The target is bisphosphoglycerate mutase from Acetobacteraceae.

Target sequence: MLDVCARVSHGLEDLANANAGQDMVVVSHGGAIRGALSHALAIHPDIALRFTIQNLSISIIERINGLWRVVAVNELPDFRG

Starting binder: MAASRRRREWDIDPSIPDEDIVIVVLIAAPPGRPVTRREAFDVGLRTLRRHGFRPAPGRRVVVVADANMRPVQ

Computed backbone of the complex, before any changes:
Amino acid sequence: MLDVCARVSHGLEDLANANAGQDMVVVSHGGAIRGALSHALAIHPDIALRFTIQNLSISIIERINGLWRVVAVNELPDFRG
Amino acid sequence: MAASRRRREWDIDPSIPDEDIVIVVLIAAPPGRPVTRREAFDVGLRTLRRHGFRPAPGRRVVVVADANMRPVQ
């Protein structure tokens, strides 16, 4: 779990730096999303396992002036279309 | 589409420039059900609007199918 979170943390920061001033939609999976949430909250990766991330769910994080926040976790949108 | 971010006027210091804000919508794509780029864009855009994140001039939504966030699979 530590290895997953370290890679996700670096990937998130790289993506945010490359896309500053833009919004991103990242297609990933539950393990990586839990890693993203642990990074945003600066919590131990084992605690991030306590998030429920359902298939086809969305979660939202944002970086504001270099600091991450969690906006939403595990919302179930309509994938019609 | 007004430039106002209504859900944000009480949530974020309004002096912070839009370029210092990055919003990331994370979609959990299960094994065996690929999420297409078009699906991700459409869901992402609806999700941002539902949460009161309105596009500012020059601000774009980028879809990333990012293997870098899949460290072990």
């Amino acid at each position: 779990m530590l290895d997953v979170c370290a890679r996700v943390s670096h990937g998130l920061e790289d993506l945010a730096n490359a896309n500053a001033g833009q919004d991103m939609v990242v297609v990933s999976h539950g393990g990586a999303i839990r890693g993203a949430l642990s990074h945003a909250l600066a919590i131990h990766p084992d605690i991030a396992l306590r998030f429920t991330i359902q298939n086809l769910s969305i979660s939202i994080i944002e970086r504001i002036n270099g600091l991450w926040r969690v906006v939403a976790v595990n919302e179930l949108p309509d994938f019609r279309g | 589409m007004a430039a106002s971010r209504r859900r944000r006027e009480w949530d974020i210091d309004p002096s912070i420039p839009d370029e210092d804000i990055v919003i990331v919508v994370l979609i959990a794509a299960p094994p065996g059900r690929p999420v297409t780029r078009r699906e991700a864009f459409d869901v992402g855009l609806r999700t941002l609007r539902r949460h009161g994140f309105r596009p500012a001039p020059g601000r774009r939504v980028v879809v990333v199918a990012d293997a870098n966030m899949r460290p072990v699979q």

All structures and outcomes here are computed predictions, not measurements.

## Step 1

Problem: Does editing the binder with R8K/L26M/M69R compromise recognition of the target?

Solution: No, predicted recognition is about the same, so the starting binder remains the parent, the design being edited. Binder M26 keeps leucine's backbone bond to target S59. Arginine at loop position 69 abandons the target's hydrophobic V8, L12, V26 and A32, at no evident net cost.

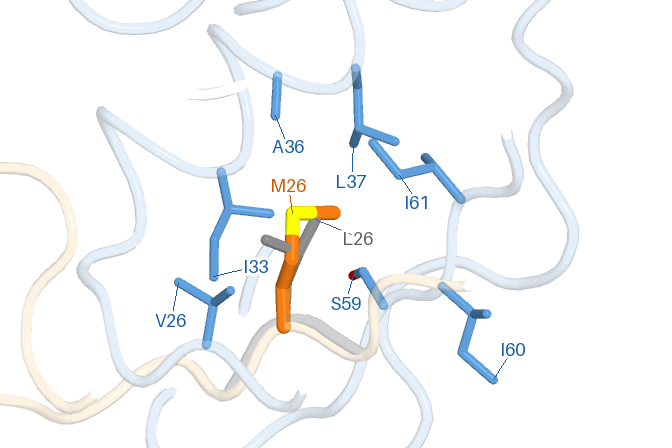
L26M (old side chain gray, new orange) beside target I33, A36 and I61 (blue). Dashes in these pictures mark polar contacts in a single prediction; the text goes by what most predictions agree on, which may be fewer bonds.

## Step 2

Problem: Which direction does binding move with R8K/D11Q/E19K?

Solution: Nowhere; predicted binding stays flat, and the parent stands. Binder Q11 loses aspartate's salt bridge to target R69, suggesting that this pairing is dispensable. The other edited positions hardly reach the target.

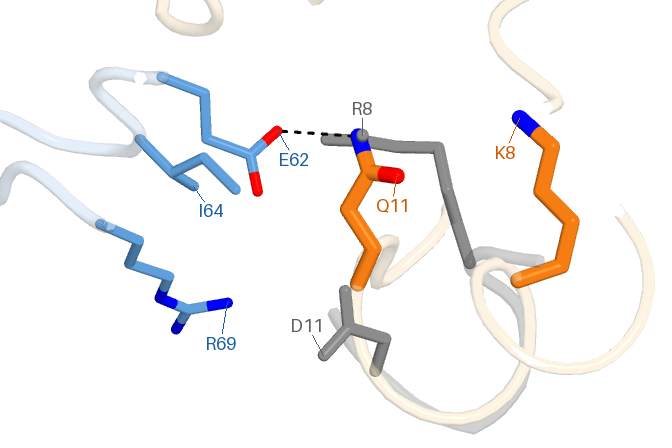
D11Q and R8K with target E62, I64 and R69.

## Step 3

Problem: Is the interaction likely to be reinforced by V24L/A40I/Q73M?

Solution: No, it is predicted to weaken. Binder strand residue L24 adds target M24, helix residue I40 settles against target V25 and V27, and binder M73 makes no lasting contact. These gains do not explain the decline.

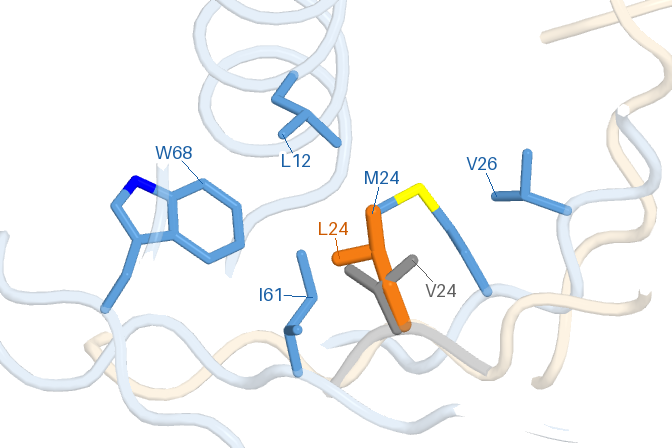
V24L among target M24, V26, I61 and W68.

## Step 4

Problem: Does D11W/V22H/A40W compromise recognition?

Solution: Yes, modelled recognition suffers. Binder H22 adds hydrogen bonds to the target backbone at A16 and N19, while binder W11 loses the salt bridge. Binder W40 meets target V27 and F79, but nearby packing rearranges, possibly through crowding.

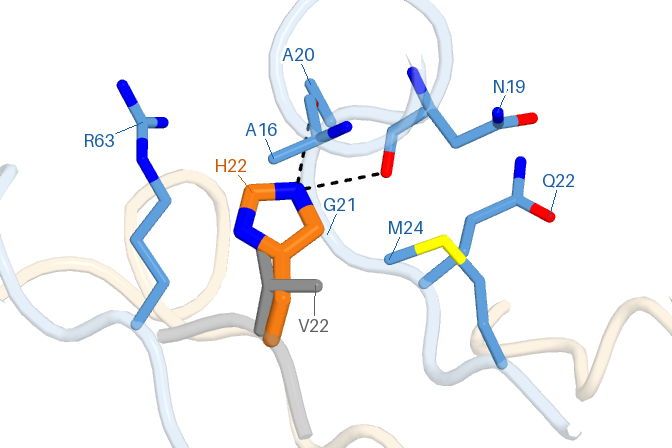
V22H near target A16, N19 and M24.

## Step 5

Problem: Which way does binding move with I27Q/V43G/R50S?

Solution: Downward, in the prediction. Polar binder Q27 trades target V25 and F79 for L56 and I58. In the binder helix, G43 largely releases target P77 and F79, and S50 loses the salt bridge to target E75. Any of these losses could contribute.

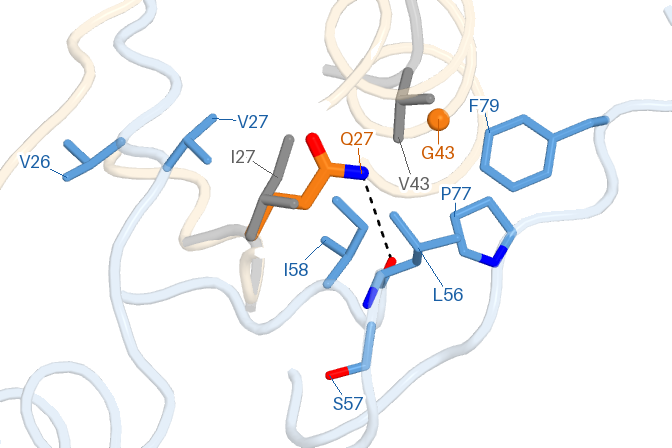
I27Q and V43G with target L56, I58, P77 and F79.

## Step 6

Problem: Is I27V/A29E/M69F likely to reinforce the interaction?

Solution: No, it is expected to stay as is, and the parent remains. Binder V27 keeps its backbone bonds and still reaches target F79, while binder E29 meets target V27. Binder F69 adds target L15 and S28, without a net benefit.

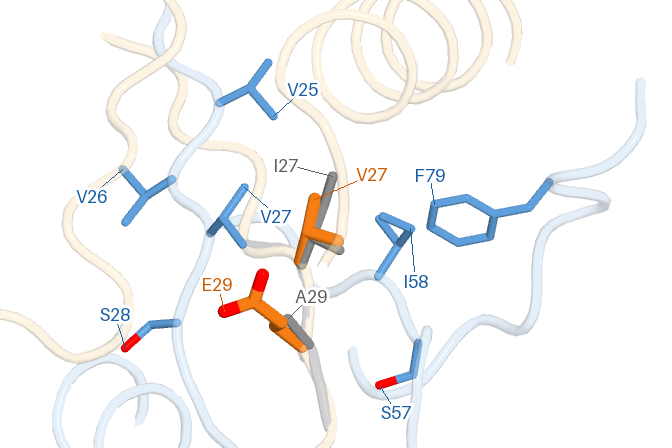
I27V and A29E beside target V27, I58 and F79.

## Step 7

Problem: Does I12V/V22T/M69F compromise recognition?

Solution: No, computed recognition is essentially unaffected, and the edits are dropped. Binder V12 still touches target I64, and T22, shaped like valine, still touches target A16. Binder F69 covers much the same hydrophobic patch as methionine.

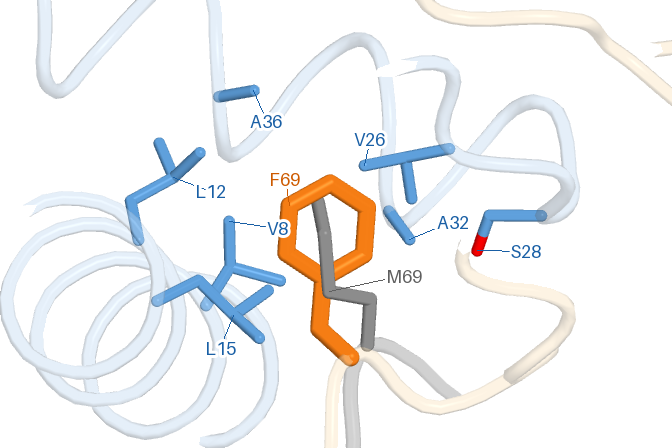
M69F among target V8, L12, V26 and A32.

## Step 8

Problem: Which direction does binding move with I23V/A28N/V62I?

Solution: Upward, by prediction, and this design becomes the parent. Binder A28 offers only backbone pairing; asparagine keeps that, hydrogen-bonds to the target backbone at G30, I53 and Q54, and rests against H29, I33 and I53. Its amide, both donor and acceptor, plausibly suits these backbone groups. Binder V23 keeps its contacts, but I62 adds target N19 and M24, so the credit may be shared.

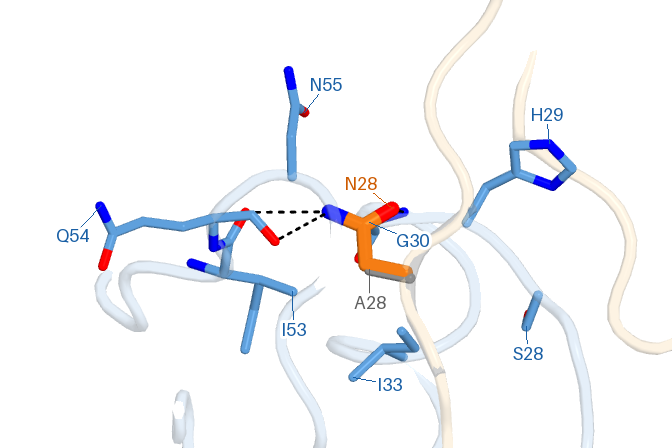
A28N beside target G30, I33, I53 and Q54.

## Step 9

Problem: Is the interaction likely to be reinforced by E19Q/E39W/I62M?

Solution: No, the modelled interaction is undermined. Binder Q19 meets target A20, and binder M62 exchanges target N19 and M24 for Q22. Binder W39 engages target F79 as binder I27 and V35 lose it, so the large ring may displace useful packing.

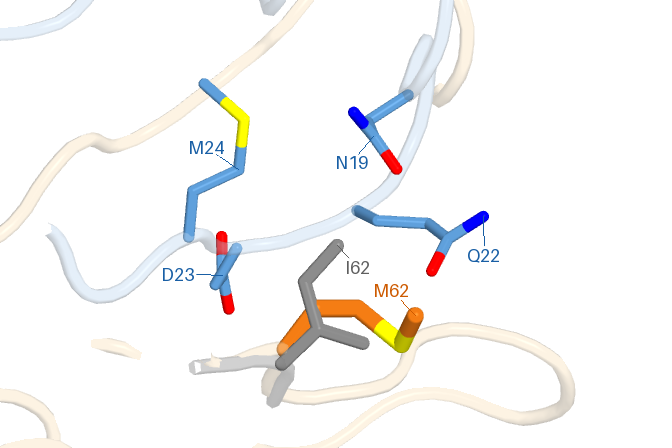
I62M with target N19, Q22 and M24.

## Step 10

Problem: Does F53Y/R60L/V63I compromise recognition?

Solution: No, predicted recognition improves, and all three edits pass into the parent. Binder Y53 replaces packing against target E62 and V71 with a hydrogen bond to E62. Binder L60 gives up backbone bonds to lie against target D23 and V25.

The binder's second strand appears to slip by one residue: V61 now pairs with target D23 and V25, and I63 with target V25 and V27. Previously marginal, position 63 also meets the target's hydrophobic L15, M24 and V26. This fit may explain the gain, though no edit is isolated.

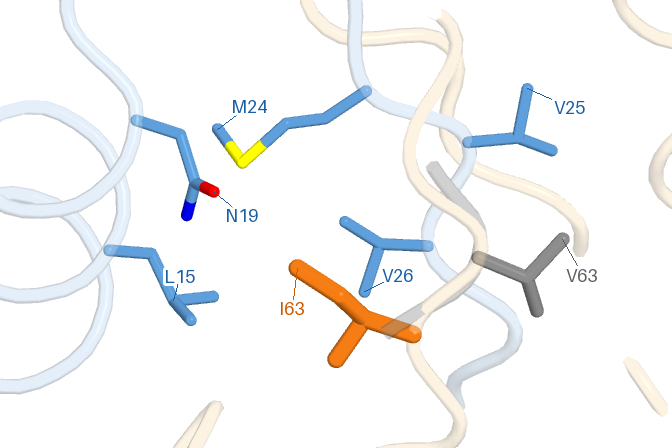
V63I beside target L15, M24 and V26.

## Step 11

Problem: Which way does binding move with N28T/G44W/A67F?

Solution: Sharply downward, in the model. Binder T28 bonds to target S57 but loses asparagine's bonds to target G30, I53 and Q54. Binder W44 presses against target D23 and V25, and binder F67 enters the patch around target L12. Lost bonds, added bulk or both may be responsible.

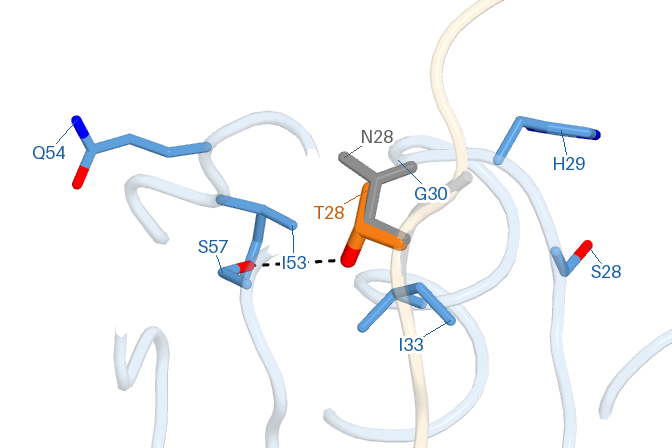
N28T with target G30, I53, Q54 and S57.

## Step 12

Problem: Is V22T/N28A/A65F likely to reinforce the interaction?

Solution: No, it is expected to weaken. Binder A28 retains only backbone pairing, T22 loses target A20, and F65 adds target L15 and V26. Since V22T is tolerated in step 7, the missing amide is a likelier cause, although F65 may contribute.

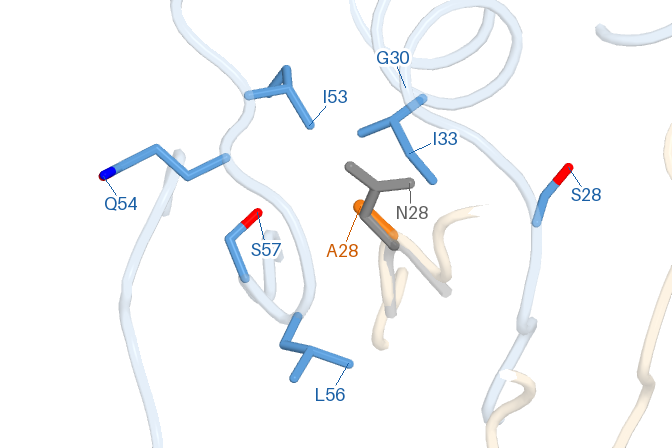
N28A near target G30, I33, I53 and Q54.

## Step 13

Problem: Does E19Y/V22A/A29I compromise recognition?

Solution: Yes, computed recognition is compromised. Binder Y19 stays peripheral and I29 adds target V27, while binder A22 loses target A16 and A20. Alanine may be too short to reach that surface.

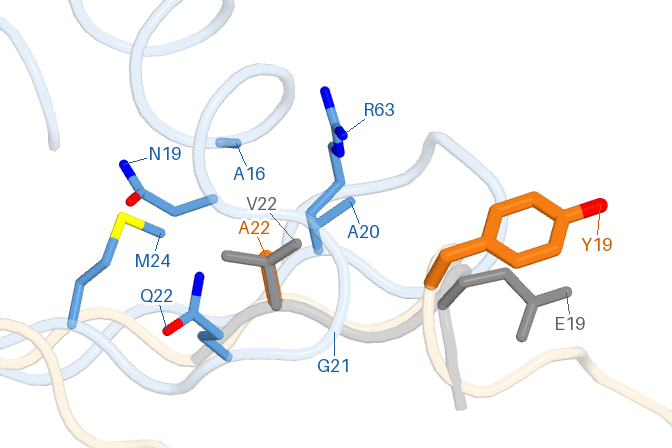
V22A and E19Y with target A16, A20 and G21.

## Step 14

Problem: Which direction does binding move with V22T/V23I/I63V?

Solution: Nowhere; predicted binding holds level, and the parent stays. Binder T22 keeps target A16, and I23 adds target D23. Binder V63 loses target M24 but retains L15, V26 and the shifted pairing, suggesting that isoleucine itself is not essential.

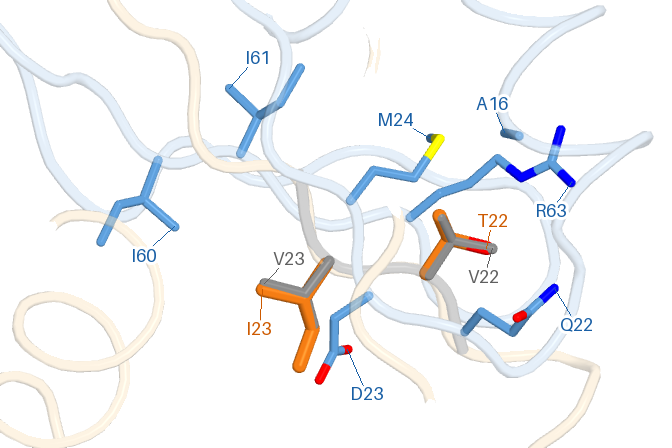
V22T and V23I beside target A16, D23 and M24.

## Step 15

Problem: Is the interaction likely to be reinforced by V25F/R33L/I62M?

Solution: No, it is predicted to be greatly undermined. Binder F25 adds target I60, L33 meets target N55 and L56, and M62 keeps target V25. Meanwhile, binder P30, V35 and E39 lose packing. An aromatic ring in mid-strand may disturb its surroundings, but the cause is not isolated.

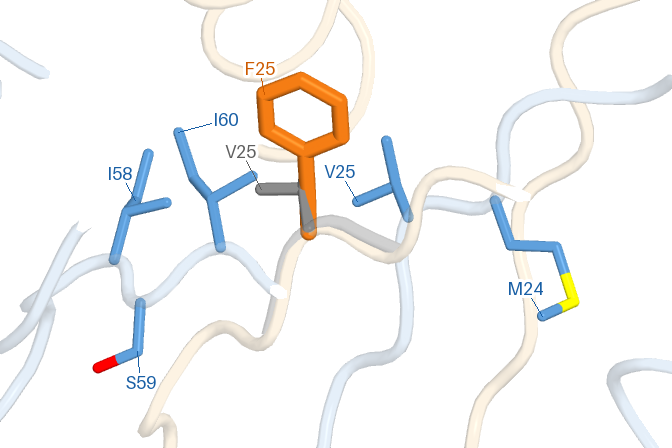
V25F among target V25, I58 and I60.

## Step 16

Problem: Does P30I/L60I/R70K compromise recognition?

Solution: No, modelled recognition is about unchanged, and the parent is kept. Binder I30 loses target L56, binder I60 loosens from target D23 and V25, and binder K70 loses the salt bridge to target D14. These contacts appear expendable.

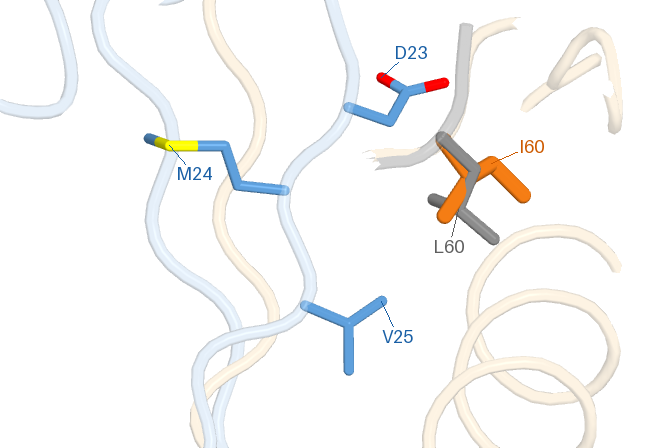
L60I with target D23, M24 and V25.

## Step 17

Problem: Which way does binding move with D20Y/V24Y/V25W?

Solution: Downward, by prediction. Binder Y20 keeps target N65, Y24 extends to target L12, L15 and A16, and W25 reaches target D23 and I60, which binder T47 no longer touches at the latter position. The broader contacts do not explain the decline; large rings may strain a strand that fits with valines.

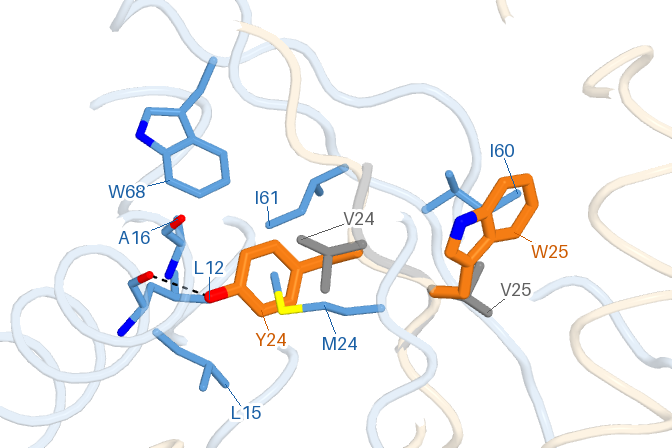
V24Y and V25W among target L12, A16, M24 and I60.

## What the predictions favor

The best design comes from step 10. It carries I23V/A28N/F53Y/R60L/V62I/V63I and is predicted to bind far better than the start.

Final binder: MAASRRRREWDIDPSIPDEDIVVVVLINAPPGRPVTRREAFDVGLRTLRRHGYRPAPGRLVIIVADANMRPVQ

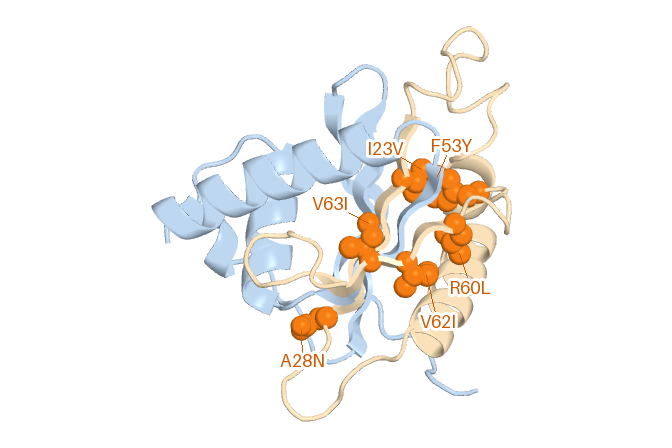
The final complex, with the target pale blue, the binder pale orange and side chains that differ from the start as orange spheres.

The predictions favor a binder whose residues 22–28 pair with target strands on both sides. Asparagine at binder position 28 is the best-supported choice, bonding to the target backbone at G30, I53 and Q54, although it never changes alone. Compact branched side chains suit the rest: valine or threonine at 22, valine at 24 and 25, and valine or isoleucine at 23, 27 and, in the second strand, 63.

They also favor keeping hydrophobic binder V35 and V43 against target F79, and possibly a hydrogen-bond donor at 53 facing target E62. The salt bridges from binder positions 11 and 70 seem optional. Designs fare worse in prediction when they remove the amide at 28, trim 22 to alanine or 43 to glycine, or add bulk at 24, 25, 40 or 44, even when that bulk brings new contacts.